The target was a bacterial DUF433 domain-containing protein, with this sequence: MTLSTTIYPYITANKTILGGVPIIEGTRISVRAIAGYYQMGMSVDEILAILSHLRPSQVLSALAYYFDHQQKIDQDLANASDAEFWKSQVLIYP

The starting antibody Fv, numbered sequentially along each chain, was: VH: QVQLVQSGAEVKKPGASVKVSCKASGYNFLLYSIHWVRQAPGQGLEWMGETILLDGATTYNEKFKGKATMTRDTSTSTAYMELSSLRSEDTAVYYCTIAIKLKPLKTYWGQGTLVTVSS VL: DIVMTQTPLSLSVTPGQPASISCRSSQSLEQGYGYTSLEWYLQKPGQSPKLLIYKVSNRASGVPDRFSGSGSGTGFTLKISRVEAEDVGVYYCFQDGYPSATFGGGTKLEIK

Co-folded model of the target and the binder:
Amino acid sequence: MTLSTTIYPYITANKTILGGVPIIEGTRISVRAIAGYYQMGMSVDEILAILSHLRPSQVLSALAYYFDHQQKIDQDLANASDAEFWKSQVLIYP
Amino acid sequence: QVQLVQSGAEVKKPGASVKVSCKASGYNFLLYSIHWVRQAPGQGLEWMGETILLDGATTYNEKFKGKATMTRDTSTSTAYMELSSLRSEDTAVYYCTIAIKLKPLKTYWGQGTLVTVSS
Amino acid sequence: DIVMTQTPLSLSVTPGQPASISCRSSQSLEQGYGYTSLEWYLQKPGQSPKLLIYKVSNRASGVPDRFSGSGSGTGFTLKISRVEAEDVGVYYCFQDGYPSATFGGGTKLEIK
């Protein structure tokens, strides 16, 4: 079962933006991109260092959304990634 | 030694396609997005779009939807921008650019690729 | 899309004199919490553009302190306190907001 939920502040989806994937509202940054950086082993502070227009609350809300929808978001990352990213996902799970 | 090196100048006939490459080196390709910017002769800069290199998500300027296709190959650290159905008004220099968010912020630009469309 | 309007379209300045370039956006660029994605670029003849100012007022790496940026909401200004010969070129403002980014039309700076 999948629900679109309003309990994740800053997270939205709109069909006309990146094909309707979950994004951080008012940005071009998707939840799956935040999840991808997290899977590379990056901390919230490290993510904020490379996405300096974001605030901690936005990144944390995206990660909260990700953890509640892990299977879907992981599949979205796999579908969107090339072979090299696919390999680095495997290395995240020791 | 961050560097963006673009493919060479192209001369095309109307109706053809062109694919401009932008090879990145000196940093982790996946951590930053690449923007594409064009400049027609004697004209200003025009933002064409941005690709998030981690997942390939691309946002196009509405003017270029259906005209430009932006992709990347993470194994070669190369971004691509393809223009289809070329017309004479597509004659321009095309740039790729990144912003590395160190303090202070620094941007890196490719050298530009001149695409000339002539009948 | 947010329209960025620059004035003047060109200016001619005696070396050593100040210069001021305006940029107006069609809607507020404020993202809240003090963040505003307004940048200034200089393109010298025959070169790729170079970042001068980011987040309204922060100088980019290697940019002299005679360049300063200011503004908020819809109105922004780039100032050069003492114009030098190396400052000639076309200045662009740029907003990197949502959903699309946009450049201003450019301001050509010349030495008189």

Every structure and binding effect described here was computed, and none was measured.

Let's begin with VH A57K and VL Y98W. Under these edits, the predicted affinity moved downward. In CDR-H2, Lys57 kept the alanine's contact with target Leu18 but brought a positive charge near target Arg32. In CDR-L3, Trp98 touched the same target residues as the tyrosine, Ile17, Ile23, Gly26 and Thr27, and added Arg28. Charge repulsion was a plausible cause, though the edits were not separated.

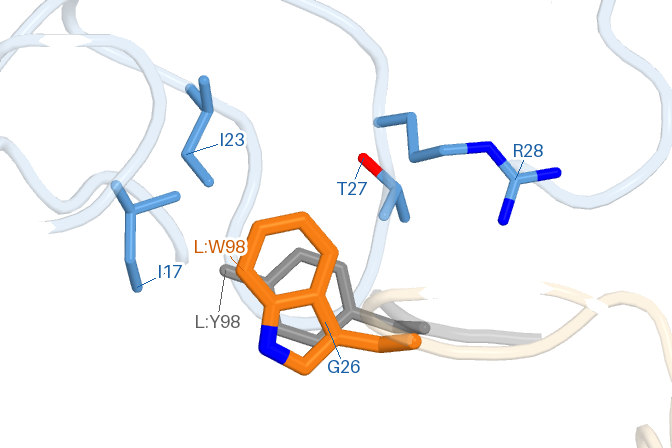
VL Y98W is shown with the old side chain in gray, the new one in orange, and target Ile17, Ile23, Gly26, Thr27 and Arg28 in blue. Throughout, dashed lines are the polar contacts of just the one model drawn; the description keeps to bonds found in a majority of the models.

VL P99A left the Fv a weaker binder in the prediction. The backbone of Pro99 had hydrogen-bonded to target Arg28, whereas alanine only grazed that residue and Ile17. Next door, VL Tyr98 lost target Ile17 and Thr27. Proline restricts the backbone, so it may have been holding CDR-L3 in shape.

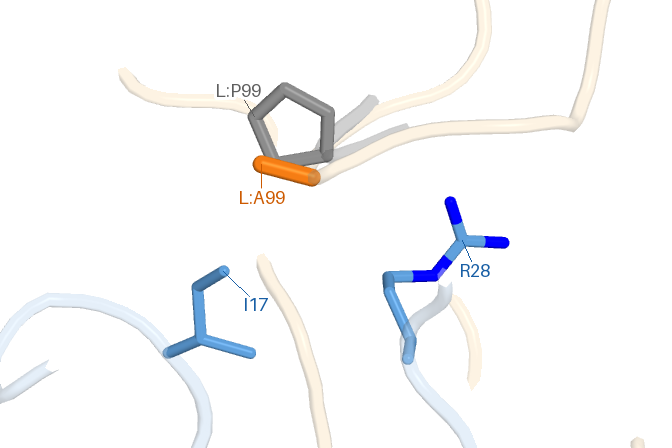
VL P99A is shown beside target Ile17 and Arg28.

The next variant paired VL P99A with VL S100M, and against the parent sequence it was computed to be weaker. This time Ala99 kept the backbone hydrogen bond to target Arg28 and touched Ile17, while Met100, like the serine, hardly reached Arg28. VL Tyr98 gained a backbone bond to that arginine as VL Gly97 lost one, and it slipped off target Ile17 and Gly26. So proline's value probably lay in organizing the whole loop.

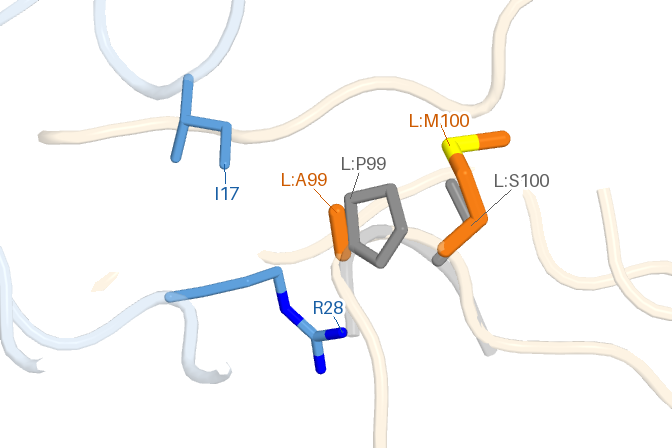
VL P99A and S100M are shown with target Ile17 and Arg28.

The variant with VH E50Y and VL Y98R was a worse predicted binder than the parent sequence. VH Glu50 had formed a salt bridge with target Arg28; the tyrosine instead lay against target His53 and hydrogen-bonded to it. VL Arg98 found no stable partner, and the Fv shifted on the target. Removing an acid and adding a base near Arg28, while giving up an aromatic contact, probably suited this patch poorly.

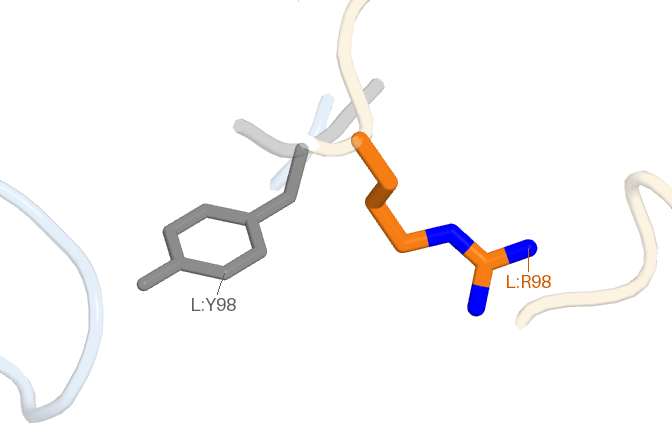
VL Y98R is shown with the old binder laid onto the new pose, with no target residue near enough to draw.

Under VL Y33K, the modelled affinity fell. This CDR-L1 tyrosine had rested against target Arg55, which the lysine scarcely touched. An aromatic ring can lie comfortably along an arginine, whereas another positive charge has little reason to stay there. A new hydrogen bond from VL Lys55 to the backbone of target Ser52 apparently did not compensate.

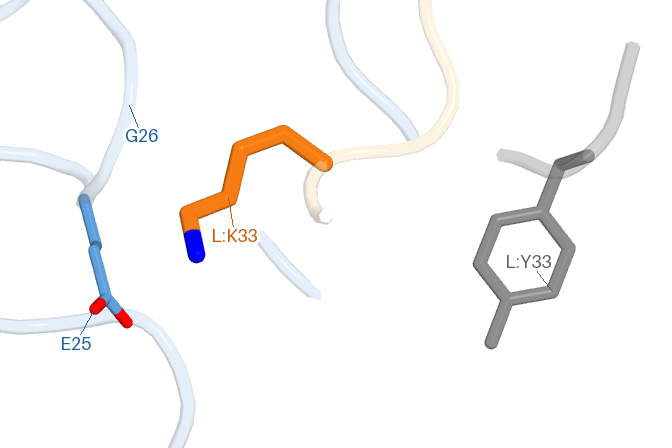
VL Y33K is shown near target Glu25 and Gly26, with the old binder laid onto the new pose.

VH I52Y with VH K101E made the Fv a stronger predicted binder. In CDR-H2, Ile52 had only brushed target Arg28, Ile29, Ala33 and Tyr37, while the larger tyrosine settled against Ile29. In CDR-H3, residue 101 stayed at the fringe, near target Ala49 and Ser52, with either charge. VH Leu54 lost target Ala33. Better filling at position 52 was a reasonable explanation, though this variant alone could not assign credit. Both edits entered the parent sequence.

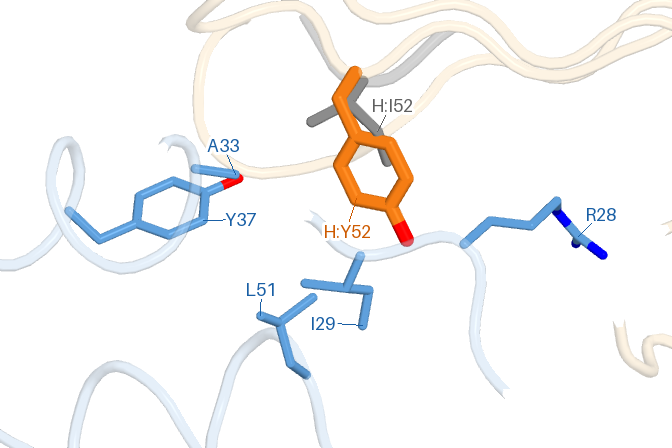
VH I52Y is shown among target Arg28, Ile29, Ala33, Tyr37 and Leu51.

Next came VH D55L with VL K55L, which against the new parent sequence was predicted to be far weaker. VH Asp55 had formed a salt bridge with target Arg32, something leucine cannot do, while VL Lys55 had only skimmed target Ser52. The variant could not be placed on the target with confidence, so its contacts were unknown. Putting a hydrocarbon where an acid had met arginine was the likelier problem.

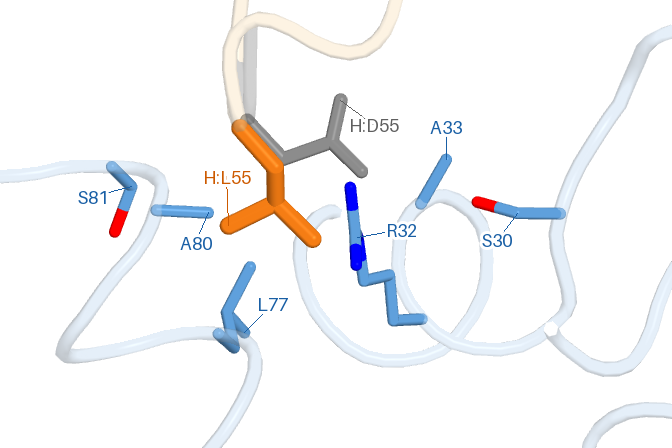
VH D55L is laid onto the earlier pose, near target Ser30, Arg32, Ala33, Leu77, Ala80 and Ser81.

The variant carrying VH T59W and VH K106T was computed to bind better than the parent sequence. Thr59, in CDR-H2, had touched only target Arg28. Tryptophan spread across target Ile17, Leu18, Ile23 and Arg28, and hydrogen-bonded to the Arg28 backbone. VH Tyr52 also gained Arg28, while VL Tyr98 gave up Ile17. VH residue 106 had no lasting contact before or after, so the large ring covering a hydrophobic patch was the probable source of the gain. Both edits were carried forward.

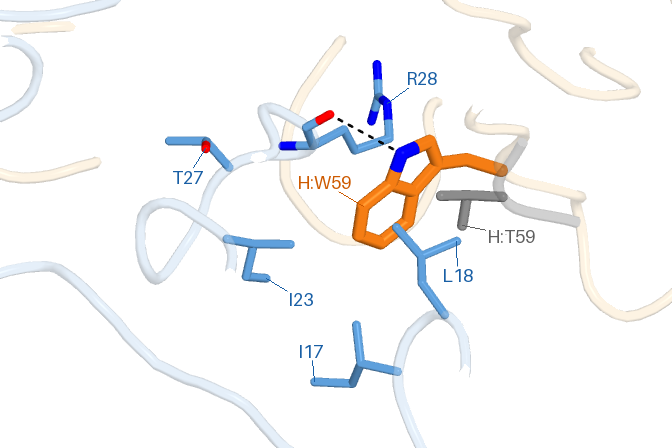
VH T59W is shown against target Ile17, Leu18, Ile23, Thr27 and Arg28.

Under VH L54Y and VH G56R, the predicted affinity dropped sharply. Leu54 had nestled against target Ala33, Gly36 and Tyr37, with a backbone hydrogen bond to Ser81. Tyrosine traded Ala33, Tyr37 and Ser81 for Met40 and Trp86, and bonded to the Gly36 backbone. VH Arg56 pressed against target Ala80, whose backbone lost its hydrogen bond from VH Arg72, and VH Leu31 lost target Met42. Either bulky newcomer may have disturbed the fit.

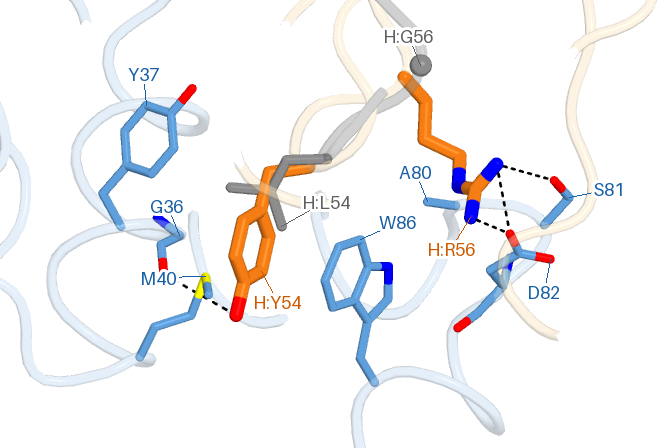
VH L54Y and G56R are shown with target Gly36, Tyr37, Met40, Ala80, Ser81, Asp82 and Trp86.

VH A57Y left the Fv about as good a binder, by prediction. Alanine had made only glancing contact, while tyrosine reached target Leu18, Val21, Ser30 and Arg32 and hydrogen-bonded to the last. But VH Asp55 lost its salt bridge to that same arginine, so gain and loss may have cancelled. The edit was not kept.

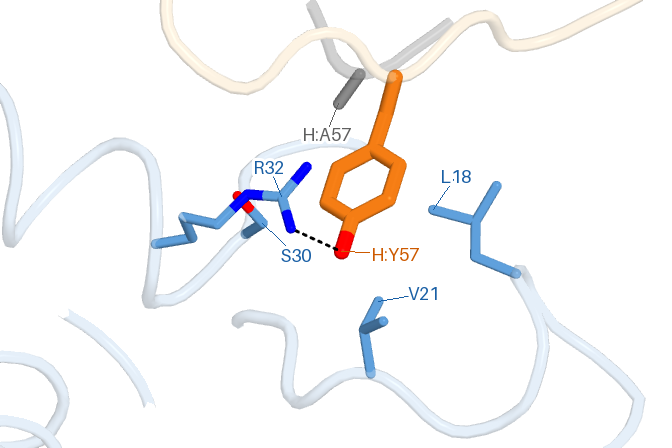
VH A57Y is shown beside target Leu18, Val21, Ser30 and Arg32.

Then came VH Y52D with VH W59D, computed to be far weaker than the parent sequence. No reliable binding geometry emerged. You might expect acids to do well near target Arg28, but these rings had also covered target Ile29, Ile17, Leu18 and Ile23. Short, charged side chains were presumably poor substitutes on that greasy surface.

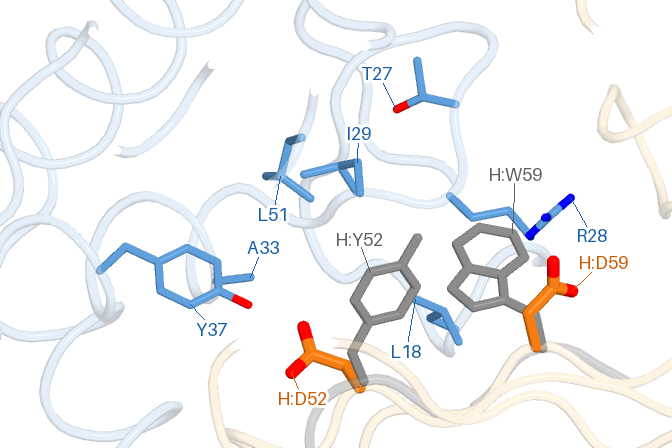
VH W59D and Y52D are laid onto the earlier pose, near target Leu18, Thr27, Arg28, Ile29, Ala33, Tyr37 and Leu51.

The variant with VH L31H and VH Y52D was a much worse predicted binder than the parent sequence, and its placement was also uncertain. In CDR-H1, Leu31 had sat among target Tyr37, Met42 and Ile50, its backbone hydrogen-bonded to Tyr37. Polar histidine may have suited that cluster badly, but Y52D, which removed the ring lying on target Arg28 and Ile29, could have been enough by itself.

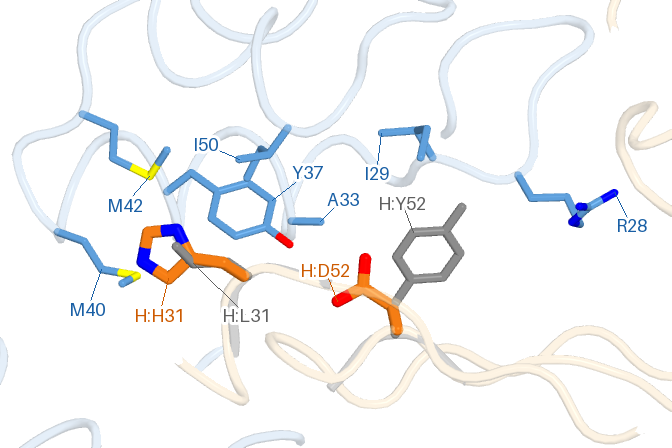
VH L31H and Y52D are laid onto the earlier pose, near target Arg28, Ile29, Ala33, Tyr37, Met40, Met42 and Ile50.

Under VH E101K, the predicted affinity hardly moved. Glutamate had just grazed target Ala49, and the restored lysine leaned on target Ile50. Charge seemed to matter little here, which suggested that the earlier gain from VH I52Y and K101E had come mainly from the tyrosine. The parent sequence kept Glu101.

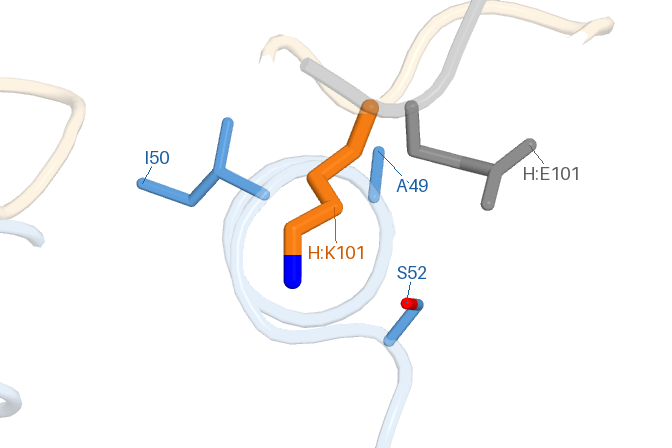
VH E101K is shown near target Ala49, Ile50 and Ser52.

VH L54I made the Fv a stronger binder in the model. Isoleucine kept the leucine's contacts with target Ala33, Gly36 and Tyr37 and added Met40, although the backbone hydrogen bond to Ser81 was gone. The two side chains are the same size, so the earlier branching of isoleucine probably fitted this helix face better. The edit joined the parent sequence.

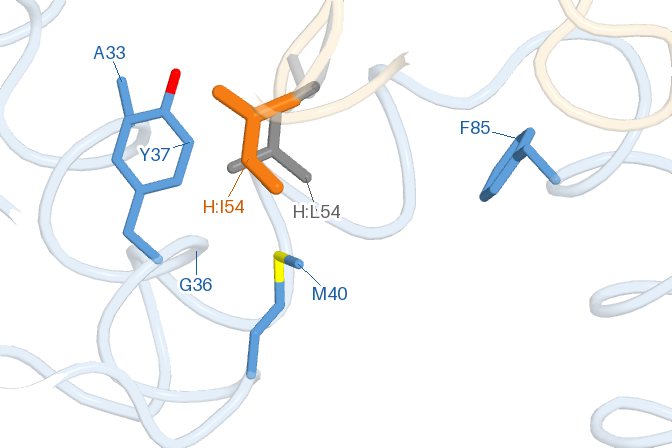
VH L54I is shown with target Ala33, Gly36, Tyr37, Met40 and Phe85.

VH E50A with VH I54A was predicted to be far weaker than that parent sequence, and gave no dependable model of the complex. One edit removed the acid paired with target Arg28, and the other cut back the side chain covering target Ala33, Gly36, Tyr37 and Met40. Both losses could have mattered, and their shares were unknown.

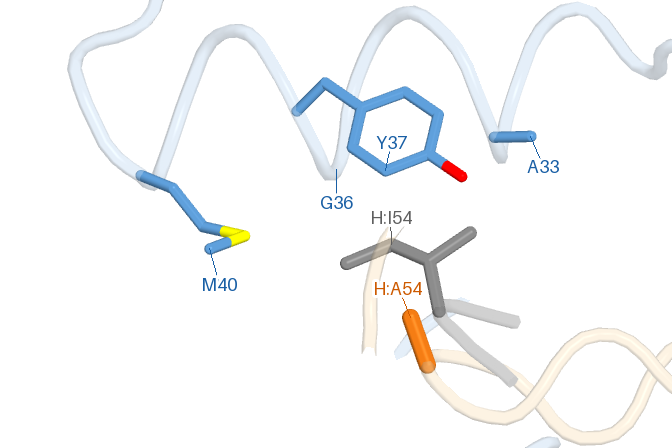
VH I54A is laid onto the earlier pose, facing target Ala33, Gly36, Tyr37 and Met40.

The VH Y32M variant was, by computation, about as good a binder as the parent sequence. This CDR-H1 tyrosine had touched target Ile50, while methionine held no consistent contact. VH Leu31 lost its backbone hydrogen bond to target Tyr37, and VH Glu101 gained a hydrogen bond to target Ser52. Either the changes balanced or the ring had contributed little, and the edit was not retained.

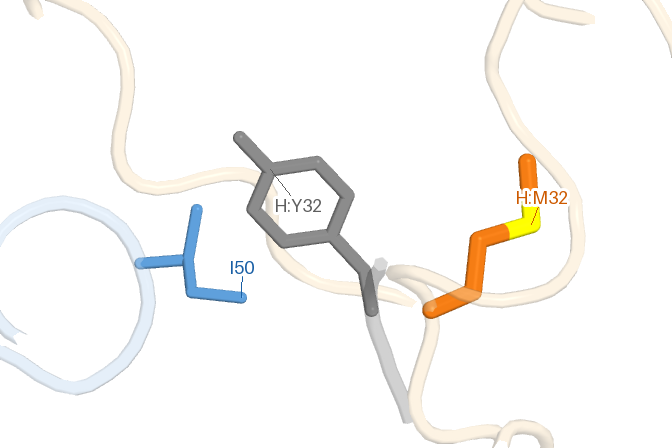
VH Y32M is shown beside target Ile50.

Under VL Y33A and VL P99A, the predicted affinity went down. Ala33 still touched target Arg55, though with much less surface to offer than tyrosine. Ala99 lost the backbone hydrogen bond to target Arg28, and VL Tyr98 came away from target Ile23. Since P99A had been unfavorable alone, the cost of Y33A remained unclear.

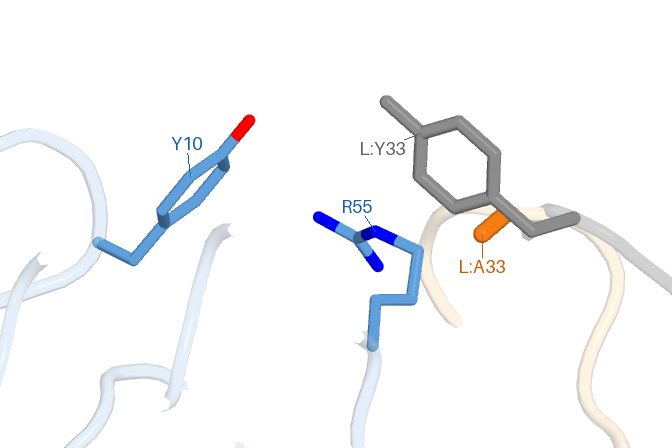
VL Y33A is shown near target Tyr10 and Arg55.

The best design overall carried VH I52Y, L54I, T59W, K101E and K106T, with VL unchanged. It had a confidently modelled interface and was predicted to bind far better than the starting Fv.

Its sequence was: VH: QVQLVQSGAEVKKPGASVKVSCKASGYNFLLYSIHWVRQAPGQGLEWMGETYLIDGATWYNEKFKGKATMTRDTSTSTAYMELSSLRSEDTAVYYCTIAIELKPLTTYWGQGTLVTVSS VL: DIVMTQTPLSLSVTPGQPASISCRSSQSLEQGYGYTSLEWYLQKPGQSPKLLIYKVSNRASGVPDRFSGSGSGTGFTLKISRVEAEDVGVYYCFQDGYPSATFGGGTKLEIK

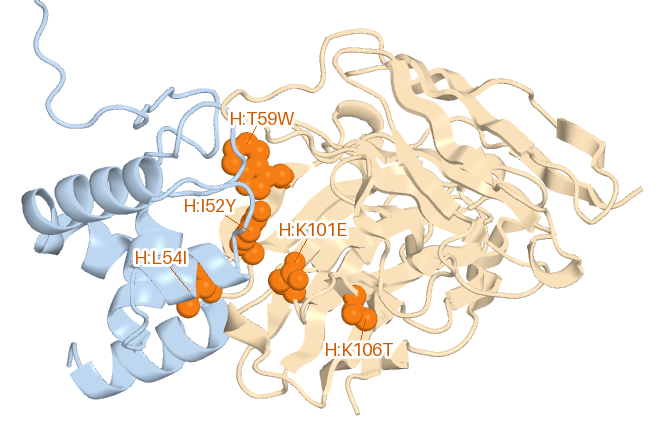
The final complex is shown with the target in pale blue, the binder in pale orange, and the side chains that differ from the start as orange spheres.

So what did this target want? The predictions favored a binder built around target Arg28, with acids at VH 50 and VL 96 for salt bridges, and hydrogen bonds from the backbone of VL Gly97 and Pro99. They favored large aromatics around it: VH Tyr52 on target Ile29, VH Trp59 over target Ile17, Leu18 and Ile23, and VL Tyr98 alongside. Across the target's helices, the preferred design used branched aliphatic side chains, VH Ile54 and Leu31, with VH Asp55 paired to target Arg32. VL Tyr33 covered target Arg55, while VH 32 and 101 tolerated the changes tried.

The predictions argued against replacing VL Pro99 with alanine or putting lysine at VL 33. With less certainty, because those edits came in pairs, they also disfavored removing the acids at VH 50 and 55, adding positive charge near the target's arginines, putting polar or charged groups on its hydrophobic patches, and making VH 54 much larger or smaller.